# Notebook: a 66-residue minibinder against a (2Fe-2S) ferredoxin domain-containing protein

Target, (2Fe-2S) ferredoxin domain-containing protein from Bacillota bacterium (possibly one domain of it): MSMKSIGELERIRREAAADIGLRVARSRATFVVHMGTDGLAAGARDVMVAILDELKRQGLTDCLVTQTDVTGLHARPPVVDLLIPGQASLTYTGVTPEDARRIVVRHLVGARAAAGQ

Starting design, the first working design: SEKLDEFEERLKKLLYGYFEAIYALQYYMSQPEPNRERAEKVAEEIERYEKEIDELYEKIEKELKA

The predicted pose of the binder on its target:
């Protein structure tokens, strides 16, 4: 058990902030899966699983997958935002699990393959 | 105690979700055309995290004082 004093509350908060900040700073790309009510009803959990599985299959360990409960936007769910540092964001709508796998490959595998040449 | 262990685990989950939401807000507001509706919803999510975190801090403080 690590919690023994009120002072540890601030340490835990600072460590969480630092860990998330580091994960974002080190990531080549972040996928934000919209997991609000409309996204979940449309299958967003299966989409998130497909992204995670494809990243694993491709050996990509420098990508972050997060979620938000944003709903009710002008986009057909499931919605996935792709954040790549230094680039304008990309938003994909009506994403199926197969689409999710294609998004991973299109944006992250081709660049790696080209660099290996 | 087991109760403090449970509170700590909940706190970590809340804090991670909270900071992820903050980064999402920064993203939505930093776009060339900020998505204000999406940003408003994420801000509401952040407020819920803050309330839950504050309530959990109070429970932890009471348990530590006991």

Every structure and binding effect below was computed; none was measured at the bench.

1. Mutant Y28→H was predicted to destabilize the complex strongly, and the working design stayed as it was. Y28, late in the binder's first helix, had hydrogen-bonded to target D81. No reliable placement was predicted for H28, so its contacts are unknown. Histidine can also hydrogen-bond, so the loss may reflect its smaller, more polar ring.

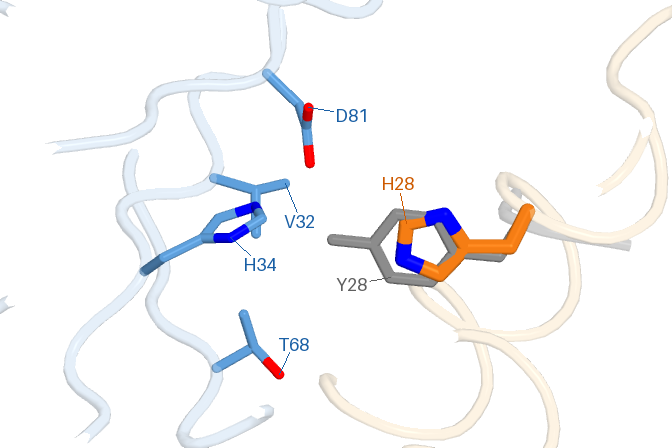
Close-up of Y28→H with target residues V32, H34, T68 and D81; the old side chain is gray, the new one orange and the target's residues blue. Here and below, any dashes link polar atoms that lie close in one sampled model; the text counts only contacts that most of the models share.

2. Mutant L15→V had a much lower predicted affinity and was not carried forward. In the first helix, L15 had packed against I12 and R13 on a target helix. The model could not place the mutant with confidence. Valine is shorter than leucine, and probably filled this greasy contact less well.

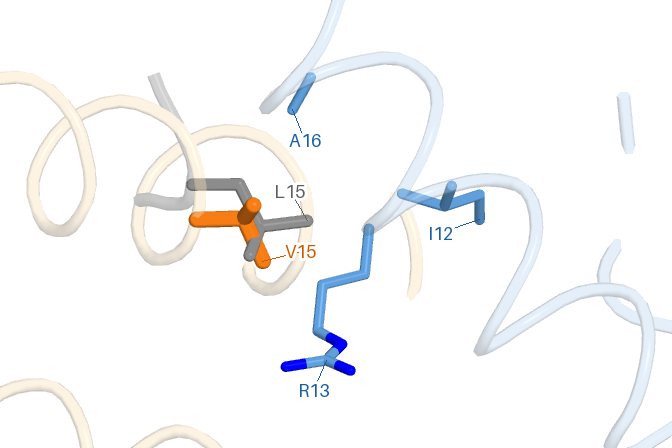
Close-up of L15→V with target residues I12, R13 and A16.

3. Mutant Y16→F was predicted to destabilize the complex strongly, so the working design was kept. Y16, in the first helix, had packed on target A16, D19 and I20 and hydrogen-bonded to D19. Phenylalanine keeps the ring but has no hydroxyl, so it could not replace that hydrogen bond, a likely part of the loss. The mutant's own pose was too uncertain to read.

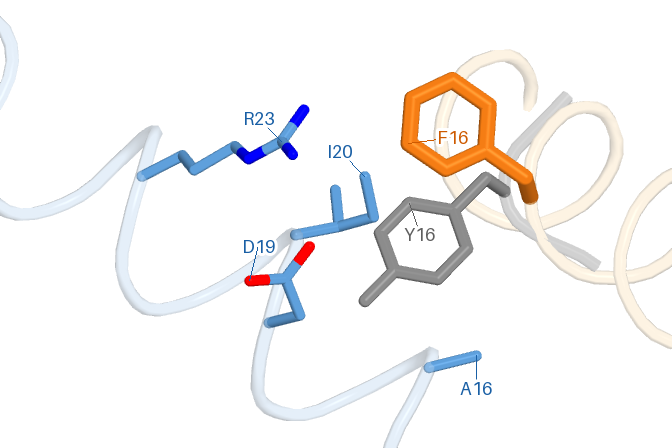
Close-up of Y16→F with target residues A16, D19, I20 and R23.

4. For mutant S1→L, predicted affinity was far lower, and the mutation was dropped. S1 sits in the loose start of the binder and had only grazed target M1. With so little contact to lose and no dependable pose for L1, the interface does not explain the size of the drop.

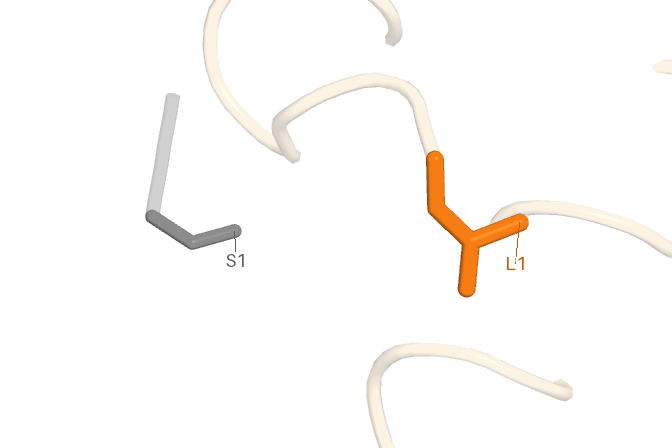
Close-up of S1→L, laid onto the earlier design's pose, with no target residue close enough to be drawn.

5. Mutant Y28→D + N35→Y + R48→P was predicted to destabilize the complex strongly; none of its mutations was kept. Y28 had hydrogen-bonded to D81. In the second helix, N35 had made no lasting target contact, while R48 had formed a salt bridge with D69. Proline cannot carry that charge, which may have contributed, but the three changes came together and no trusted pose separates their effects.

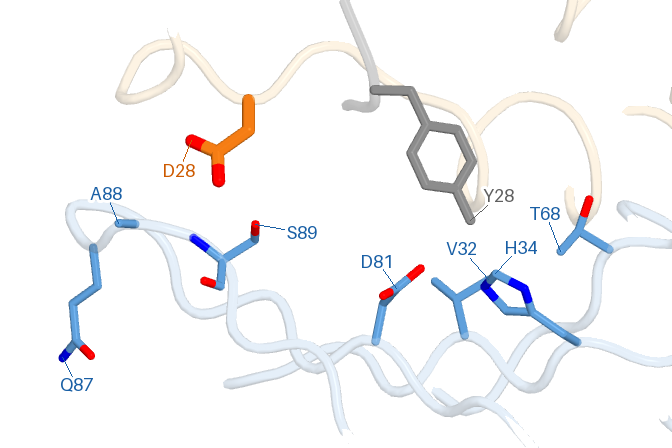
Close-up of Y28→D, laid onto the earlier design's pose, with target residues V32, H34, T68, D81, Q87, A88 and S89.

6. Mutant Y16→L had a lower predicted affinity, and the working design stood. Leucine is greasy but has neither the ring nor the hydroxyl with which Y16 had packed on A16, D19 and I20 and bonded to D19. Losing the hydrogen bond fits the result. The fall was smaller than with phenylalanine, however, and without a clear pose the contacts do not say why.

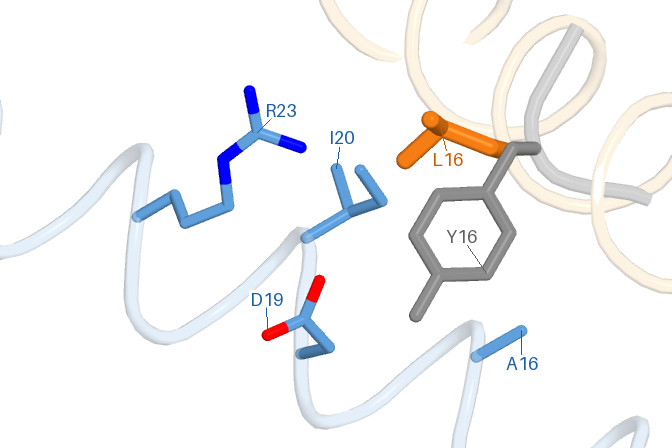
Close-up of Y16→L with target residues A16, D19, I20 and R23.

7. Mutant A21→L was predicted to stabilize the complex, and it became the working design. A21, in the first helix, had made no steady contact with the target; L21 lightly touched Q67 and T68 on a target strand. Nearby, binder E20 gained a hydrogen bond to T66, and Q31 now packed on A88. The larger greasy side chain probably helped by covering more of the target's surface.

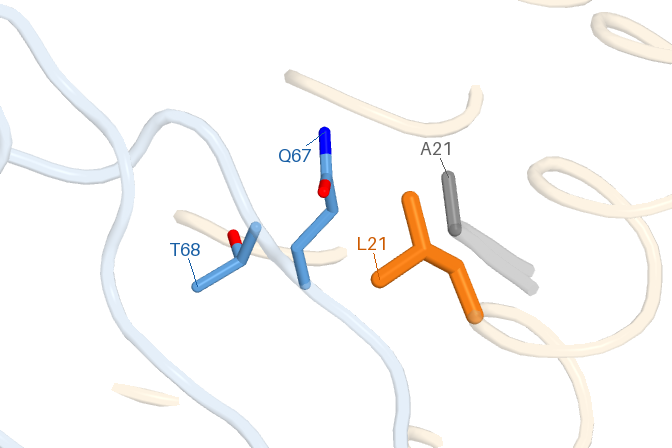
Close-up of A21→L with target residues Q67 and T68.

8. Mutant E61→D left predicted affinity essentially unchanged, and the mutation was not carried forward. E61, near the end of the second helix, had packed on target I6, and D61 did the same. Binder D5 also gained a hydrogen bond to the backbone of S2, without visible benefit. Aspartate is shorter but equally charged, which may be why little changed.

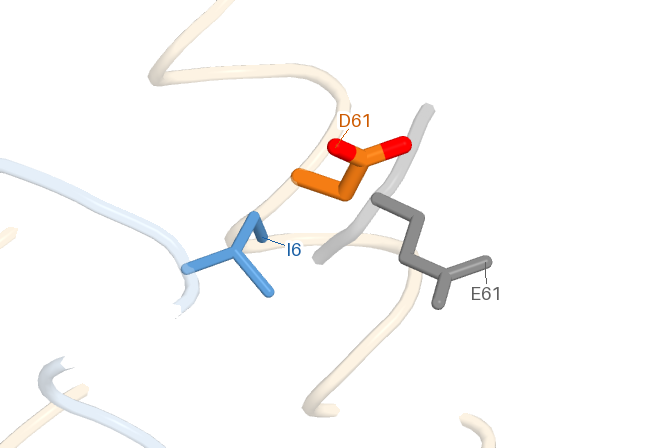
Close-up of E61→D with target residue I6.

9. Mutant Y16→W was predicted to destabilize the complex strongly, leaving the working design in place. Tryptophan is aromatic and larger than the tyrosine that had packed on A16, D19 and I20. It lacks the hydroxyl that had bonded to D19, as do phenylalanine and leucine, and that shared loss is the simplest inference. Its pose was not predicted with confidence.

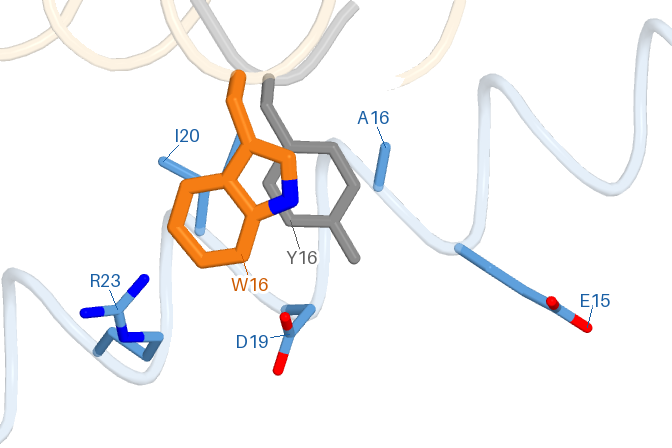
Close-up of Y16→W with target residues E15, A16, D19, I20 and R23.

10. Mutant L64→M had a far lower predicted affinity and was set aside. L64, close to the end of the second helix, had packed on K4, S5 and I6 near the start of the target. Methionine is also hydrophobic and of similar size, so simple chemistry does not account for so large a loss, and the unclear pose offers no further help.

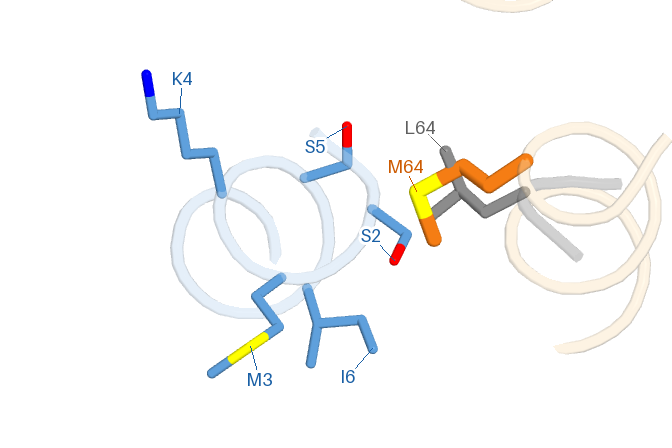
Close-up of L64→M with target residues S2, M3, K4, S5 and I6.

11. Mutant L4→V + F19→Y + Y57→F was predicted to destabilize the complex strongly, and all three mutations were dropped. In the first helix, L4 had lightly touched target M3, and F19 had packed on R13, A16, A17 and I20. In the second, Y57 had packed on L9. Adding a polar hydroxyl at position 19, amid largely greasy contacts, may have cost something, but the mutations were not separated and the new contacts could not be trusted.

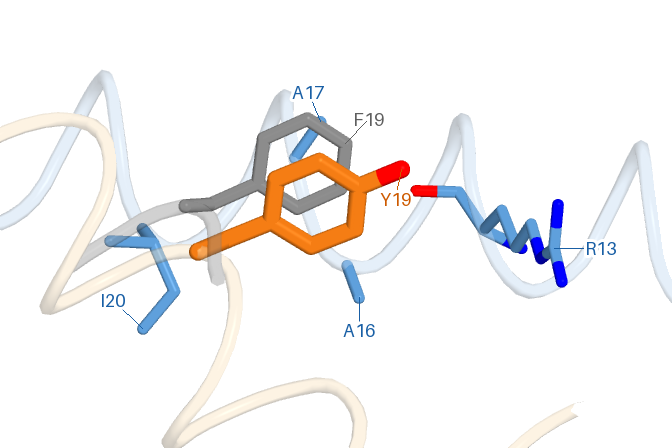
Close-up of F19→Y with target residues R13, A16, A17 and I20.

12. Mutant E20→Y had a much lower predicted affinity, so the working design remained. E20, in the first helix, had packed on I20 and T66 and hydrogen-bonded to T66. Tyrosine can hydrogen-bond too, but it is bulkier and uncharged; its ring may not have fitted where glutamate had sat. No firm pose was available to check this.

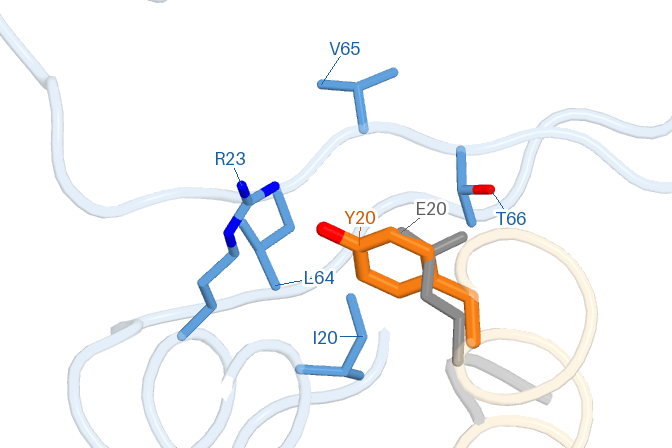
Close-up of E20→Y with target residues I20, R23, L64, V65 and T66.

13. Mutant R38→S was predicted to destabilize the complex, and the mutation was not kept. R38, in the second helix, had packed on L73 and formed a salt bridge with D81. S38 kept only a hydrogen bond to D81, and binder Q31 lost its hydrogen bond to the backbone of S89. Serine is short and uncharged, so it probably could not make up for arginine's reach and charge.

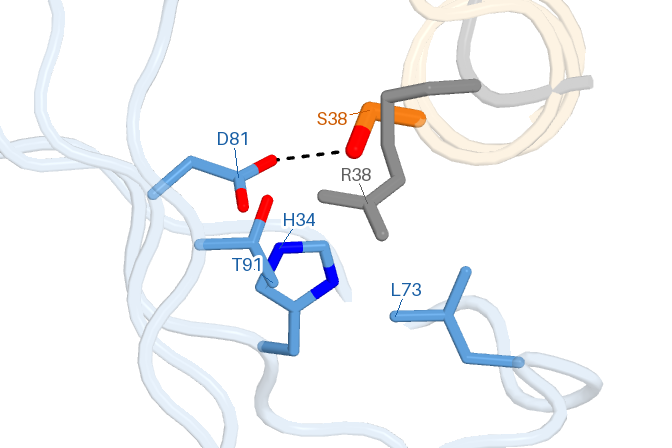
Close-up of R38→S with target residues H34, L73, D81 and T91.

14. Mutant N35→Y was predicted to stabilize the complex, and it became the working design. N35, early in the second helix, had made no steady contact; Y35 packed on S89 and hydrogen-bonded to that residue's backbone and to T91. Binder Y23 also gained packing on T30, and R38 on D81. Tyrosine's ring and hydroxyl together probably suited this mixed surface. The same mutation had appeared in the losing triple mutant of entry 5, so its partners there are the likelier source of that loss.

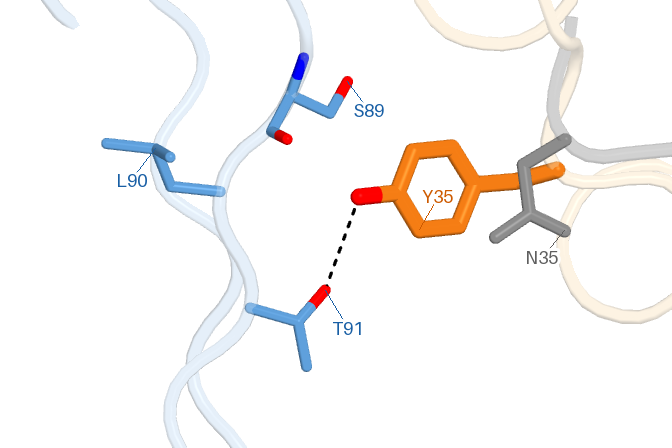
Close-up of N35→Y with target residues S89, L90 and T91.

15. Mutant F7→L + L15→W + A24→V had a higher predicted affinity, and it became the working design. All three positions lie in the first helix. Position 7 made no steady contact before or after. W15 packed on R13 but no longer on I12, while V24 packed on V32, which A24 had only brushed. Binder E8 exchanged packing on M3 for packing and a salt bridge with K4, and L4 also packed on K4. Hydrogen bonds from D5 to S2 and from Q31 to S89 were lost. The added greasy surface may have helped, but no single mutation can take the credit.

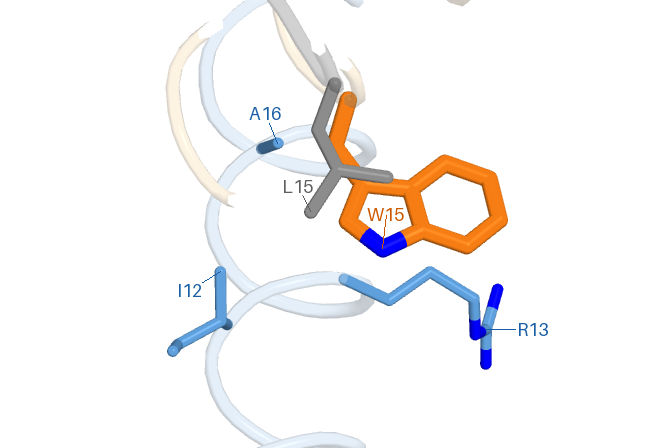
Close-up of L15→W with target residues I12, R13 and A16.

16. Mutant W15→L + V24→A + Y35→L was predicted to destabilize the complex, and the working design was retained. L15 regained packing on I12 and R13, but A24 only brushed L83, and L35 merely skimmed S89, without Y35's hydrogen bonds to S89's backbone and T91. The contacts of L4 and E8 with K4 also disappeared. Leucine cannot hydrogen-bond through its side chain, which probably hurt at position 35, though the three effects remain entangled.

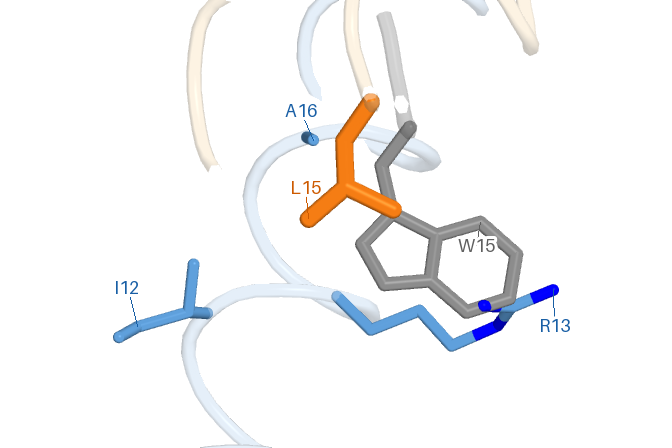
Close-up of W15→L with target residues I12, R13 and A16.

The best design overall was the mutant from entry 15, which carries A21→L, N35→Y, F7→L, L15→W and A24→V. Its predicted affinity was far higher than that of the starting design.

Final design: SEKLDELEERLKKLWYGYFELIYVLQYYMSQPEPYRERAEKVAEEIERYEKEIDELYEKIEKELKA

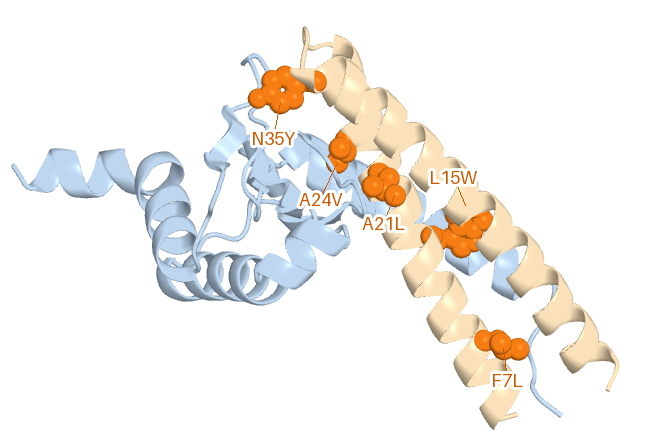
The whole final complex, with the target pale blue, the binder pale orange and the side chains that differ from the start shown as orange spheres.

**What this target wants from a binder**

The predictions favor a first helix that lays aromatic and greasy side chains along the target's helices and strands. Position 16 calls for tyrosine, which packs on A16, D19 and I20 and bonds to D19; phenylalanine, leucine and tryptophan all lost. F19 packs beside it and is best left greasy, though its tyrosine variant was tested only in company. Position 15 wants a large greasy side chain: valine did badly, while tryptophan's advantage over leucine was never isolated. Leucine at 21 helped on its own. Valine at 24 is promising but unseparated from its partners.

Polar contacts matter where the target offers a partner. Y28 should stay, since histidine lost alone and aspartate lost in a group. E20 pairs with T66, and tyrosine was a poor substitute. On the second helix, R38 answers the negative charge of D81, and R48 that of D69; only the first was tested alone. Tyrosine at 35 reaches S89 and T91, and gained on its own. L64 is best kept, although the contacts do not explain why methionine fared so badly.

What to avoid is shrinking a greasy contact, removing a hydroxyl or charge that has a partner, or adding negative charge near D69 and D81. E45 already sits close to D69 with like charge, a possible weak spot that was never tested.